# Editing a nanobody against Pcc1

A surface made of a β-strand edge and a neighboring helix poses two chemical problems. The strand offers backbone groups that need hydrogen-bond partners, while the helix mixes nonpolar side chains with charged ones that are costly to remove from water. A nanobody faced such a site on the archaeal transcription factor Pcc1.

Target sequence: MHKAEFVLEFETEKEAKIIFNSLYPEIKHRIPKTMVETKLSKSKIFLTICANTTSSLRAACNSYLRWIKTAVDVKDKISK

Starting nanobody: EVQLVESGGGLVQAGGSLRLSCVASGISITNLILAWYRQPPGNERDWVATIWRRITGYADSVKGRFTVSRDNAKNTLYLQMNSLEPEDTATYYCWDLMREIWGQGTLVTVSS

Predicted structure:
């Protein structure tokens, strides 16, 4: 069992909540052979990804990081 | 041409510390999703840590002991490794997620 733990840190609780609400539906579109847990706490999002193999873990991490990048880019454009 | 070059590996005693560097050329690291991987002798490359903007991620085996960071002015990714254990012995690679480009690696050996 391989585990990745991410801390997504934002300037404000409002920003963190916006990003979290954007991510939550994408997490429900689970990646095969993985388990994902997420928690919003103040201005931080905690994301835990578990997979049985290193390749599955890498694929899952890359997929979620791409989704997170998209959400952040959209939020940045709206806020400006 | 984009290149990643790791350095800073060496021999260190258990409990010791070491800082690895990965210098990028041909591209600014400012917006890159960058990661450290390691390959223990005879094993597959295992993910170690990722950094992008204010987002960091760590493998459970290194969390609390390793810190990933970057210096945009020096175009360099760092991995600070503390409380090293013999199980940390591996070749360490930096990796660009979007371009799928690997560095050449730097060997870290942790002795008992």
């Amino acid at each position: 069992m391989h585990k990745a733990e991410f801390v997504l840190e934002f300037e404000t609780e409002k920003e963190a909540k916006i990003i979290f609400n954007s991510l939550y539906p994408e997490i429900k579109h689970r990646i095969p052979k993985t388990m994902v847990e997420t928690k919003l706490s103040k201005s931080k999002i905690f994301l835990t990804i578990c997979a049985n193999t290193t390749s599955s873990l890498r694929a899952a991490c890359n997929s979620y990081l791409r989704w997170i990048k998209t959400a952040v880019d959209v939020k940045d454009k709206i806020s400006k | 041409e984009v290149q990643l070059v790791e350095s800073g590996g060496g021999l260190v005693q258990a409990g010791g510390s070491l800082r690895l560097s990965c210098v990028a050329s041909g591209i600014s690291i400012t917006n890159l999703i960058l990661a450290w991987y390691r390959q223990p002798p005879g094993n597959e490359r295992d993910w170690v840590a990722t950094i992008w903007r204010r987002i960091t991620g760590y493998a459970d085996s290194v969390k609390g002991r390793f810190t990933v960071s970057r210096d945009n002015a020096k175009n360099t990714l760092y991995l600070q490794m503390n409380s090293l254990e013999p199980e940390d012995t591996a070749t360490y690679y930096c990796w660009d997620l979007m371009r799928e480009i690997w560095g050449q690696g730097t060997l870290v050996t942790v002795s008992s």

Every structure and binding effect described here was predicted by computation, not measured. Numbering runs sequentially along each chain and follows no antibody scheme, and residues belong to the nanobody unless assigned to the target. Each step began from the best design so far, called the parent sequence.

## Step 1: W52R

Trp52 in CDR2 lay against target helix residues Ile68, Lys69 and Val72. Should arginine replace it, the prediction ran, the target would be held far more weakly. No reliable pose emerged, probably because a positive charge suited neither the nonpolar patch nor the lysine.

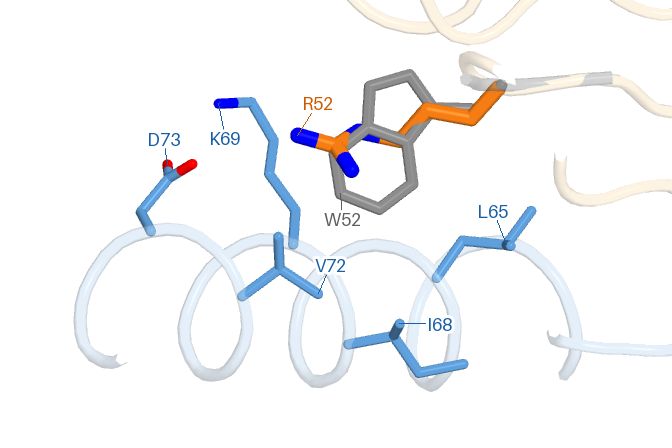
W52R laid onto the parent pose, with the old side chain gray, the new one orange, and target Leu65, Ile68, Lys69, Val72 and Asp73 blue. Throughout, dashed lines are the polar contacts of just the one model drawn; only those that persist from model to model count as bonds in the text.

## Step 2: T56I/W95T

Thr56 in CDR2 paired its backbone with target Val7, and Trp95 in CDR3 touched target Asn62. The double edit gave a much looser predicted binder than the parent sequence. Its placement was uncertain, and this step alone could not separate the two edits.

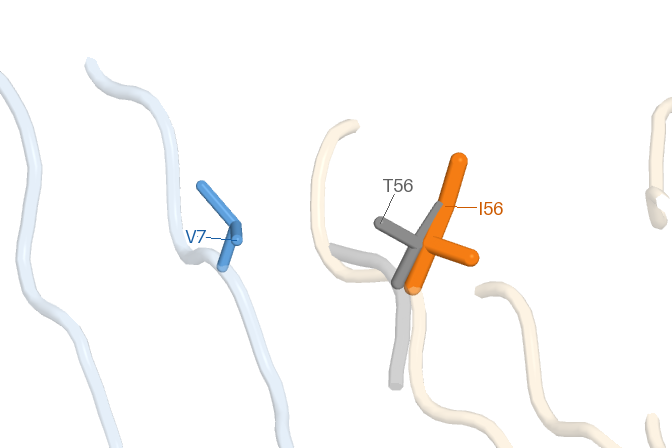
T56I beside target Val7.

## Step 3: G57L/L97E

Gly57 in CDR2 grazed target Glu5 and Phe6, while Leu97 in CDR3 rested on target Asn62 and Leu65. Relative to the parent sequence, computed binding deteriorated. No dependable pose was found; crowding at position 57 or a buried charge at 97 could have been responsible.

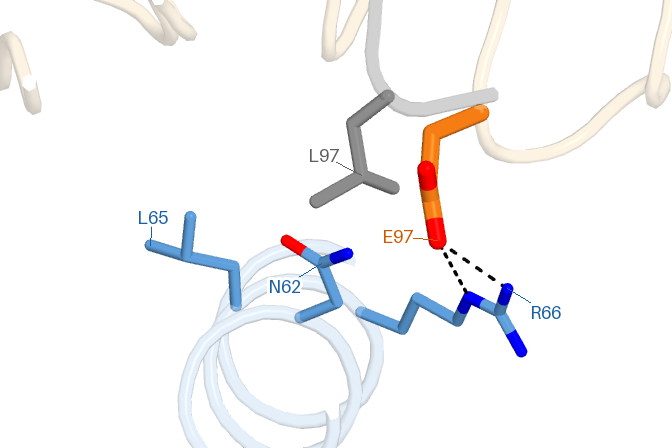
L97E beside target Asn62, Leu65 and Arg66.

## Step 4: L97K

Leu97, on target Asn62 and Leu65, was next changed alone. Bearing lysine, the nanobody was predicted to bind far less strongly and could not be placed confidently. Both charges had now appeared in weaker designs, suggesting that this contact needed a nonpolar partner.

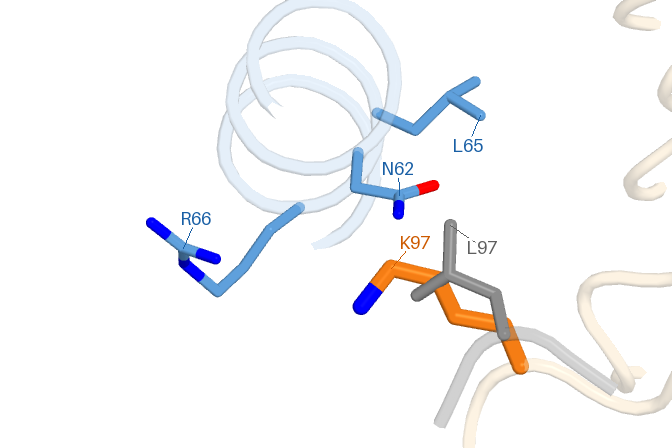
L97K beside target Asn62, Leu65 and Arg66.

## Step 5: I55T/G57L

Ile55 in CDR2 touched target Leu8, and Gly57 lay near target Glu5 and Phe6. With both edits adopted, the target was expected to be held more weakly. The pose was unresolved, leaving lost nonpolar contact and added bulk both plausible causes.

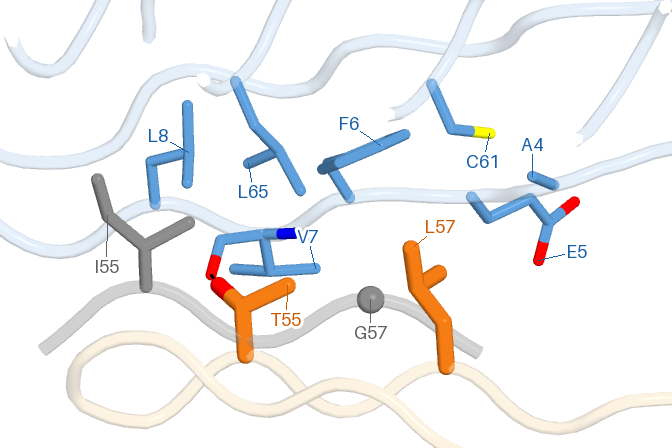
I55T/G57L with target Ala4 through Leu8, Cys61 and Leu65.

## Step 6: R53H

Arg53 in CDR2 formed a salt bridge with target Asp76. When histidine was evaluated, the result was a looser modelled binder with no settled pose. Shorter and mostly neutral, histidine probably could not maintain the ion pair.

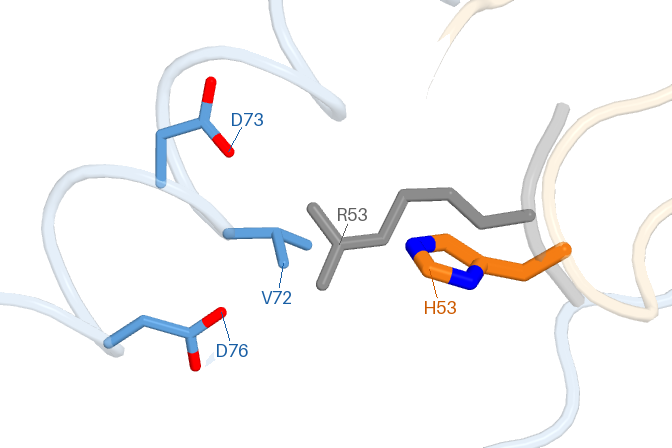
R53H near target Val72, Asp73 and Asp76.

## Step 7: T56I

Thr56, the backbone partner of target Val7, now became isoleucine on its own. Predicted binding persisted about unchanged, and the parent sequence was retained. The backbone hydrogen bond survived, although Trp95 lost contact with target Asn62. The loss in step 2 therefore pointed to W95T or to the combination.

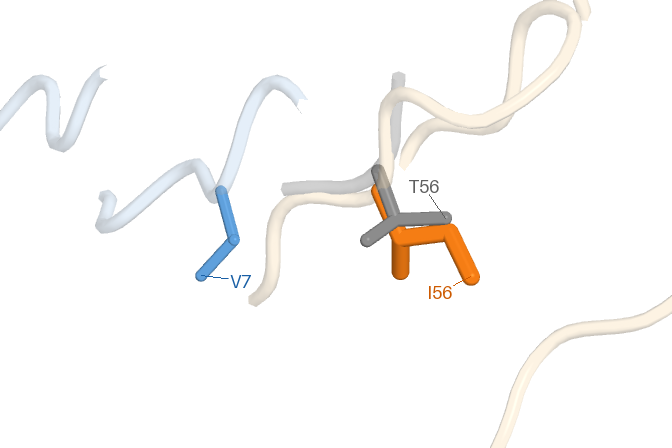
T56I next to target Val7.

## Step 8: M98Y

Met98 in CDR3 only brushed target Arg66. Bearing tyrosine, the nanobody bound with much the same computed strength, and the edit was not kept. The ring found no lasting contact, so apparently little was gained or lost.

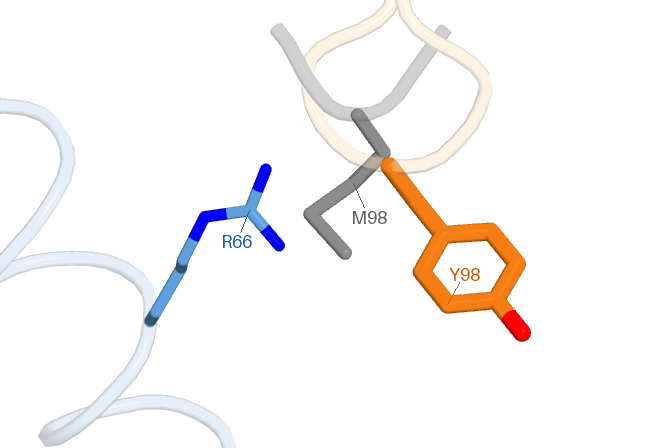
M98Y near target Arg66.

## Step 9: I33V/W52F

Ile33 in CDR1 touched target Lys69, and Trp52 covered target Ile68, Lys69 and Val72. With both edits adopted, the target was predicted to be held far more tightly, and this became the parent sequence.

Val33 reached target Leu65 and Lys69, while Phe52 met target Lys69 and Val72. Asn31 gained a backbone hydrogen bond to that lysine, and Asp46 lost contact with target Thr54. Smaller nonpolar side chains may have let the loops settle closer to the helix, but neither edit could be credited alone.

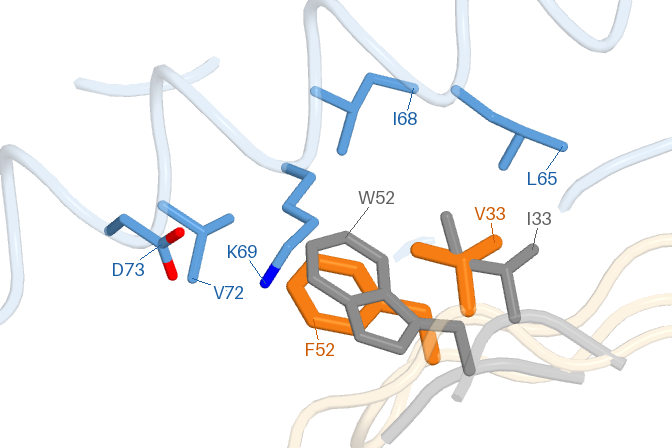
I33V/W52F with target Leu65, Ile68, Lys69, Val72 and Asp73.

## Step 10: I55T

Ile55, which leaned on target Leu8, was evaluated as threonine without a second edit. The result was a far looser predicted binder. Thr55 still touched the leucine, but Arg54 lost a backbone hydrogen bond with target Glu9, and Met98 left target Arg66. The larger, nonpolar isoleucine may have anchored this end of the strand pairing.

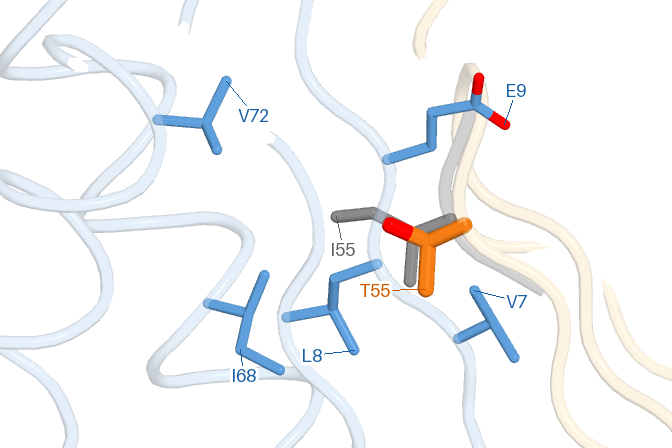
I55T among target Val7, Leu8, Glu9, Ile68 and Val72.

## Step 11: W95Q

Trp95 sat against target Asn62. With glutamine there, computed binding improved on the parent sequence, and the edit was carried forward. Gln95 made no persistent target contact, but framework Glu44 gained a salt bridge with target Arg58, and Asp46 packed against and hydrogen-bonded to target Thr54. The benefit seemed indirect, perhaps a closer framework approach. Given step 2, simply removing bulk might not have sufficed.

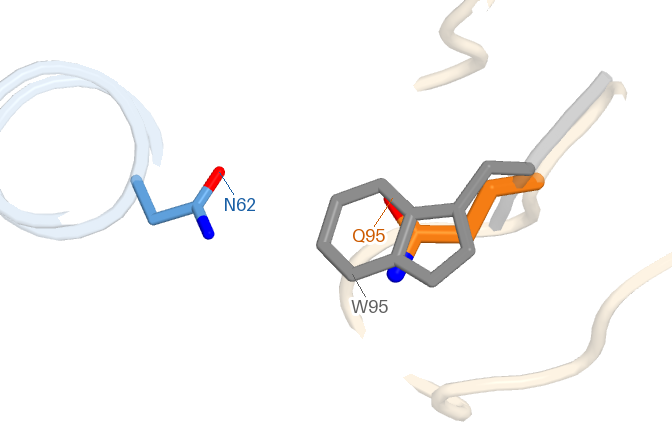
W95Q beside target Asn62.

## Step 12: F52Y/M98W

Phe52 contacted target Lys69 and Val72, and Met98 now lay along target Arg66 and Lys69. Bearing both edits, the nanobody was expected to bind far less strongly. Trp98 kept both partners, whereas Tyr52 lost the valine. A hydroxyl on the nonpolar patch was a possible cause, although the tryptophan could not be excluded.

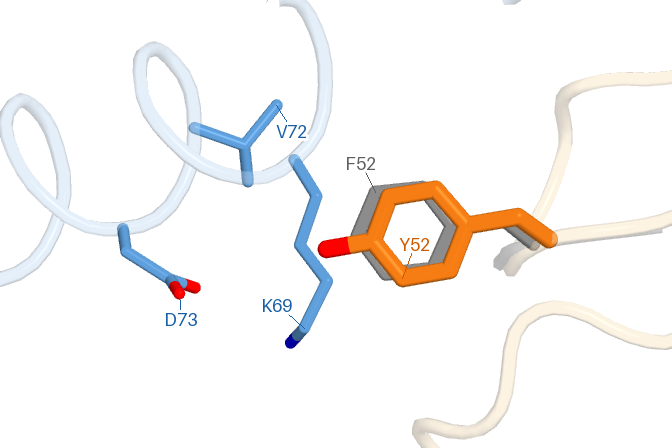
F52Y near target Lys69, Val72 and Asp73.

## Step 13: V33E/L97D

Val33 touched target Lys69, and Leu97 touched target Asn62 and Leu65. Should both become acidic, the model indicated, the target would be held far more weakly. No trustworthy pose remained. Nearby positive charges probably could not repay the cost of stripping water from the carboxylates.

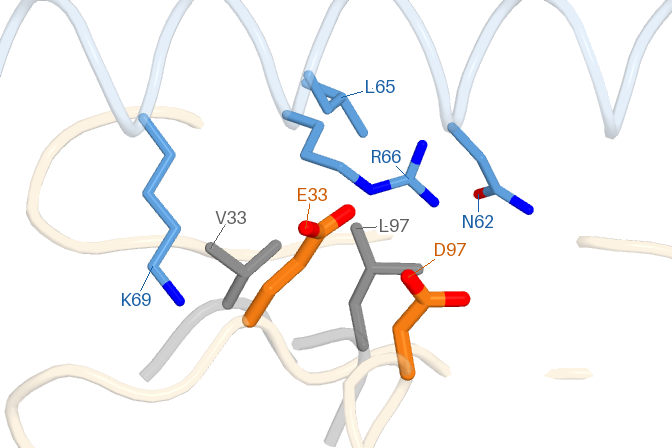
V33E/L97D with target Asn62, Leu65, Arg66 and Lys69.

## Step 14: T56Y

Thr56 still bonded through its backbone to target Val7. Tyrosine gave about as tight a predicted binder as the parent sequence and was not adopted. It preserved that bond, lay across target Val7 and Glu9, and hydrogen-bonded to the glutamate. The added contacts did not explain the unchanged outcome.

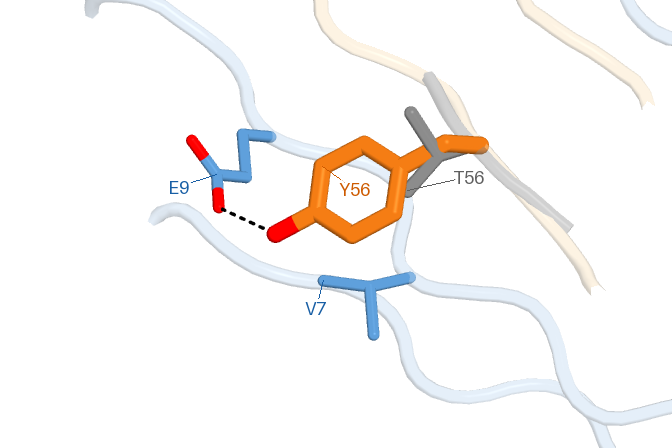
T56Y beside target Val7 and Glu9.

## Step 15: A59W

Ala59 in CDR2 scarcely reached target Lys3 and Ala4. With tryptophan there, modelled binding improved, and the edit joined the parent sequence. Trp59 hydrogen-bonded to target His2 and packed against target His2, Thr54 and Leu57, apparently filling space between strand and helix. Trp47 also gained contact with target Arg58, and Leu97 with target Arg66.

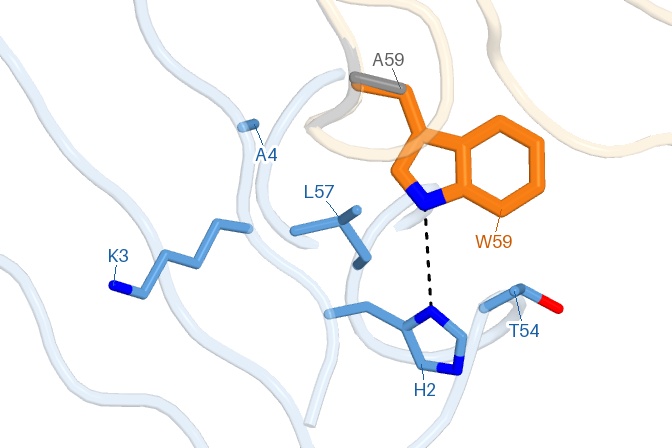
A59W among target His2, Lys3, Ala4, Thr54 and Leu57.

## Step 16: F52Q

Phe52 now covered target Ile68, Lys69 and Val72. Bearing glutamine, the nanobody was predicted to bind far less strongly. Gln52 merely skimmed target Leu65 and Lys69, and Val33 lost target Leu65. A new salt bridge from Arg54 to target Asp76 apparently could not replace the ring's nonpolar packing.

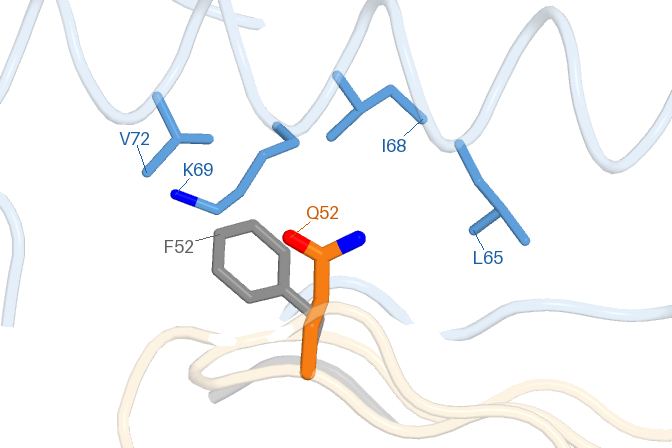
F52Q with target Leu65, Ile68, Lys69 and Val72.

## Step 17: T56W

Thr56, paired with target Val7, became tryptophan. The target was expected to be held about equally tightly, so threonine stayed. Trp56 kept the backbone bond and touched target Val7 and Glu9. As with isoleucine and tyrosine, the backbone seemed to matter more than the side chain.

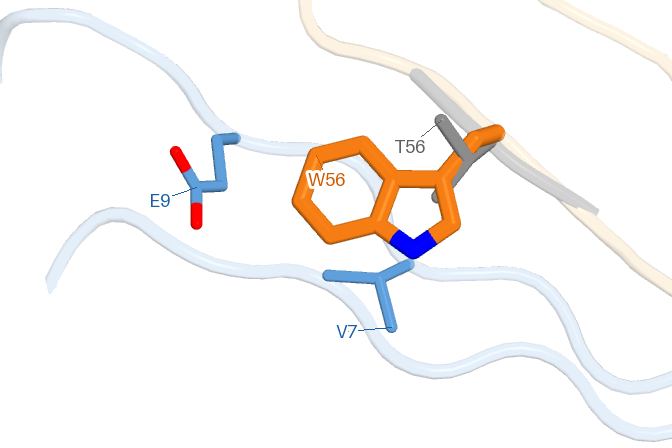
T56W beside target Val7 and Glu9.

## What Pcc1 asked of a binder

The best design carried I33V/W52F/A59W/W95Q and was predicted, with a confidently modelled interface, to bind far better than the starting nanobody.

Final sequence: EVQLVESGGGLVQAGGSLRLSCVASGISITNLVLAWYRQPPGNERDWVATIFRRITGYWDSVKGRFTVSRDNAKNTLYLQMNSLEPEDTATYYCQDLMREIWGQGTLVTVSS

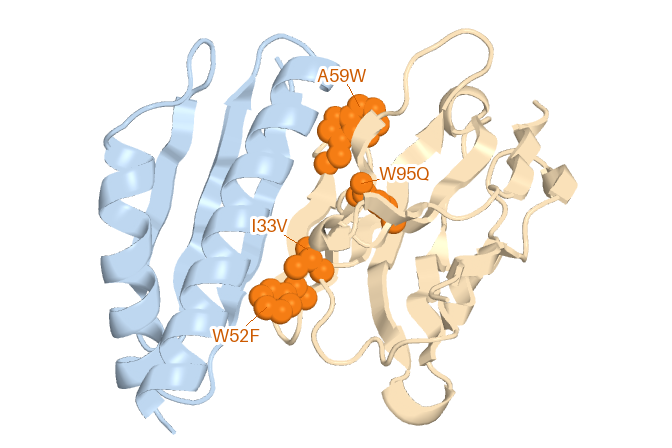
The final complex, with the target pale blue, the nanobody pale orange and the changed side chains as orange spheres.

Along the target strand, the predictions favored backbone pairing through Arg54, Thr56, Tyr58 and Asp60, supported by nonpolar Ile55 and a large aromatic at 59. Position 56 tolerated varied side chains, whereas leucine at 57 appeared only in weaker double edits.

Along the target helix, they favored phenylalanine at 52 together with valine at 33, leucine at 97, arginine at 53 opposite target Asp76, and glutamine over tryptophan at 95. They argued against charged or polar replacements at 52, 55 and 97, and less certainly at 33, even where an opposite charge lay nearby on the target.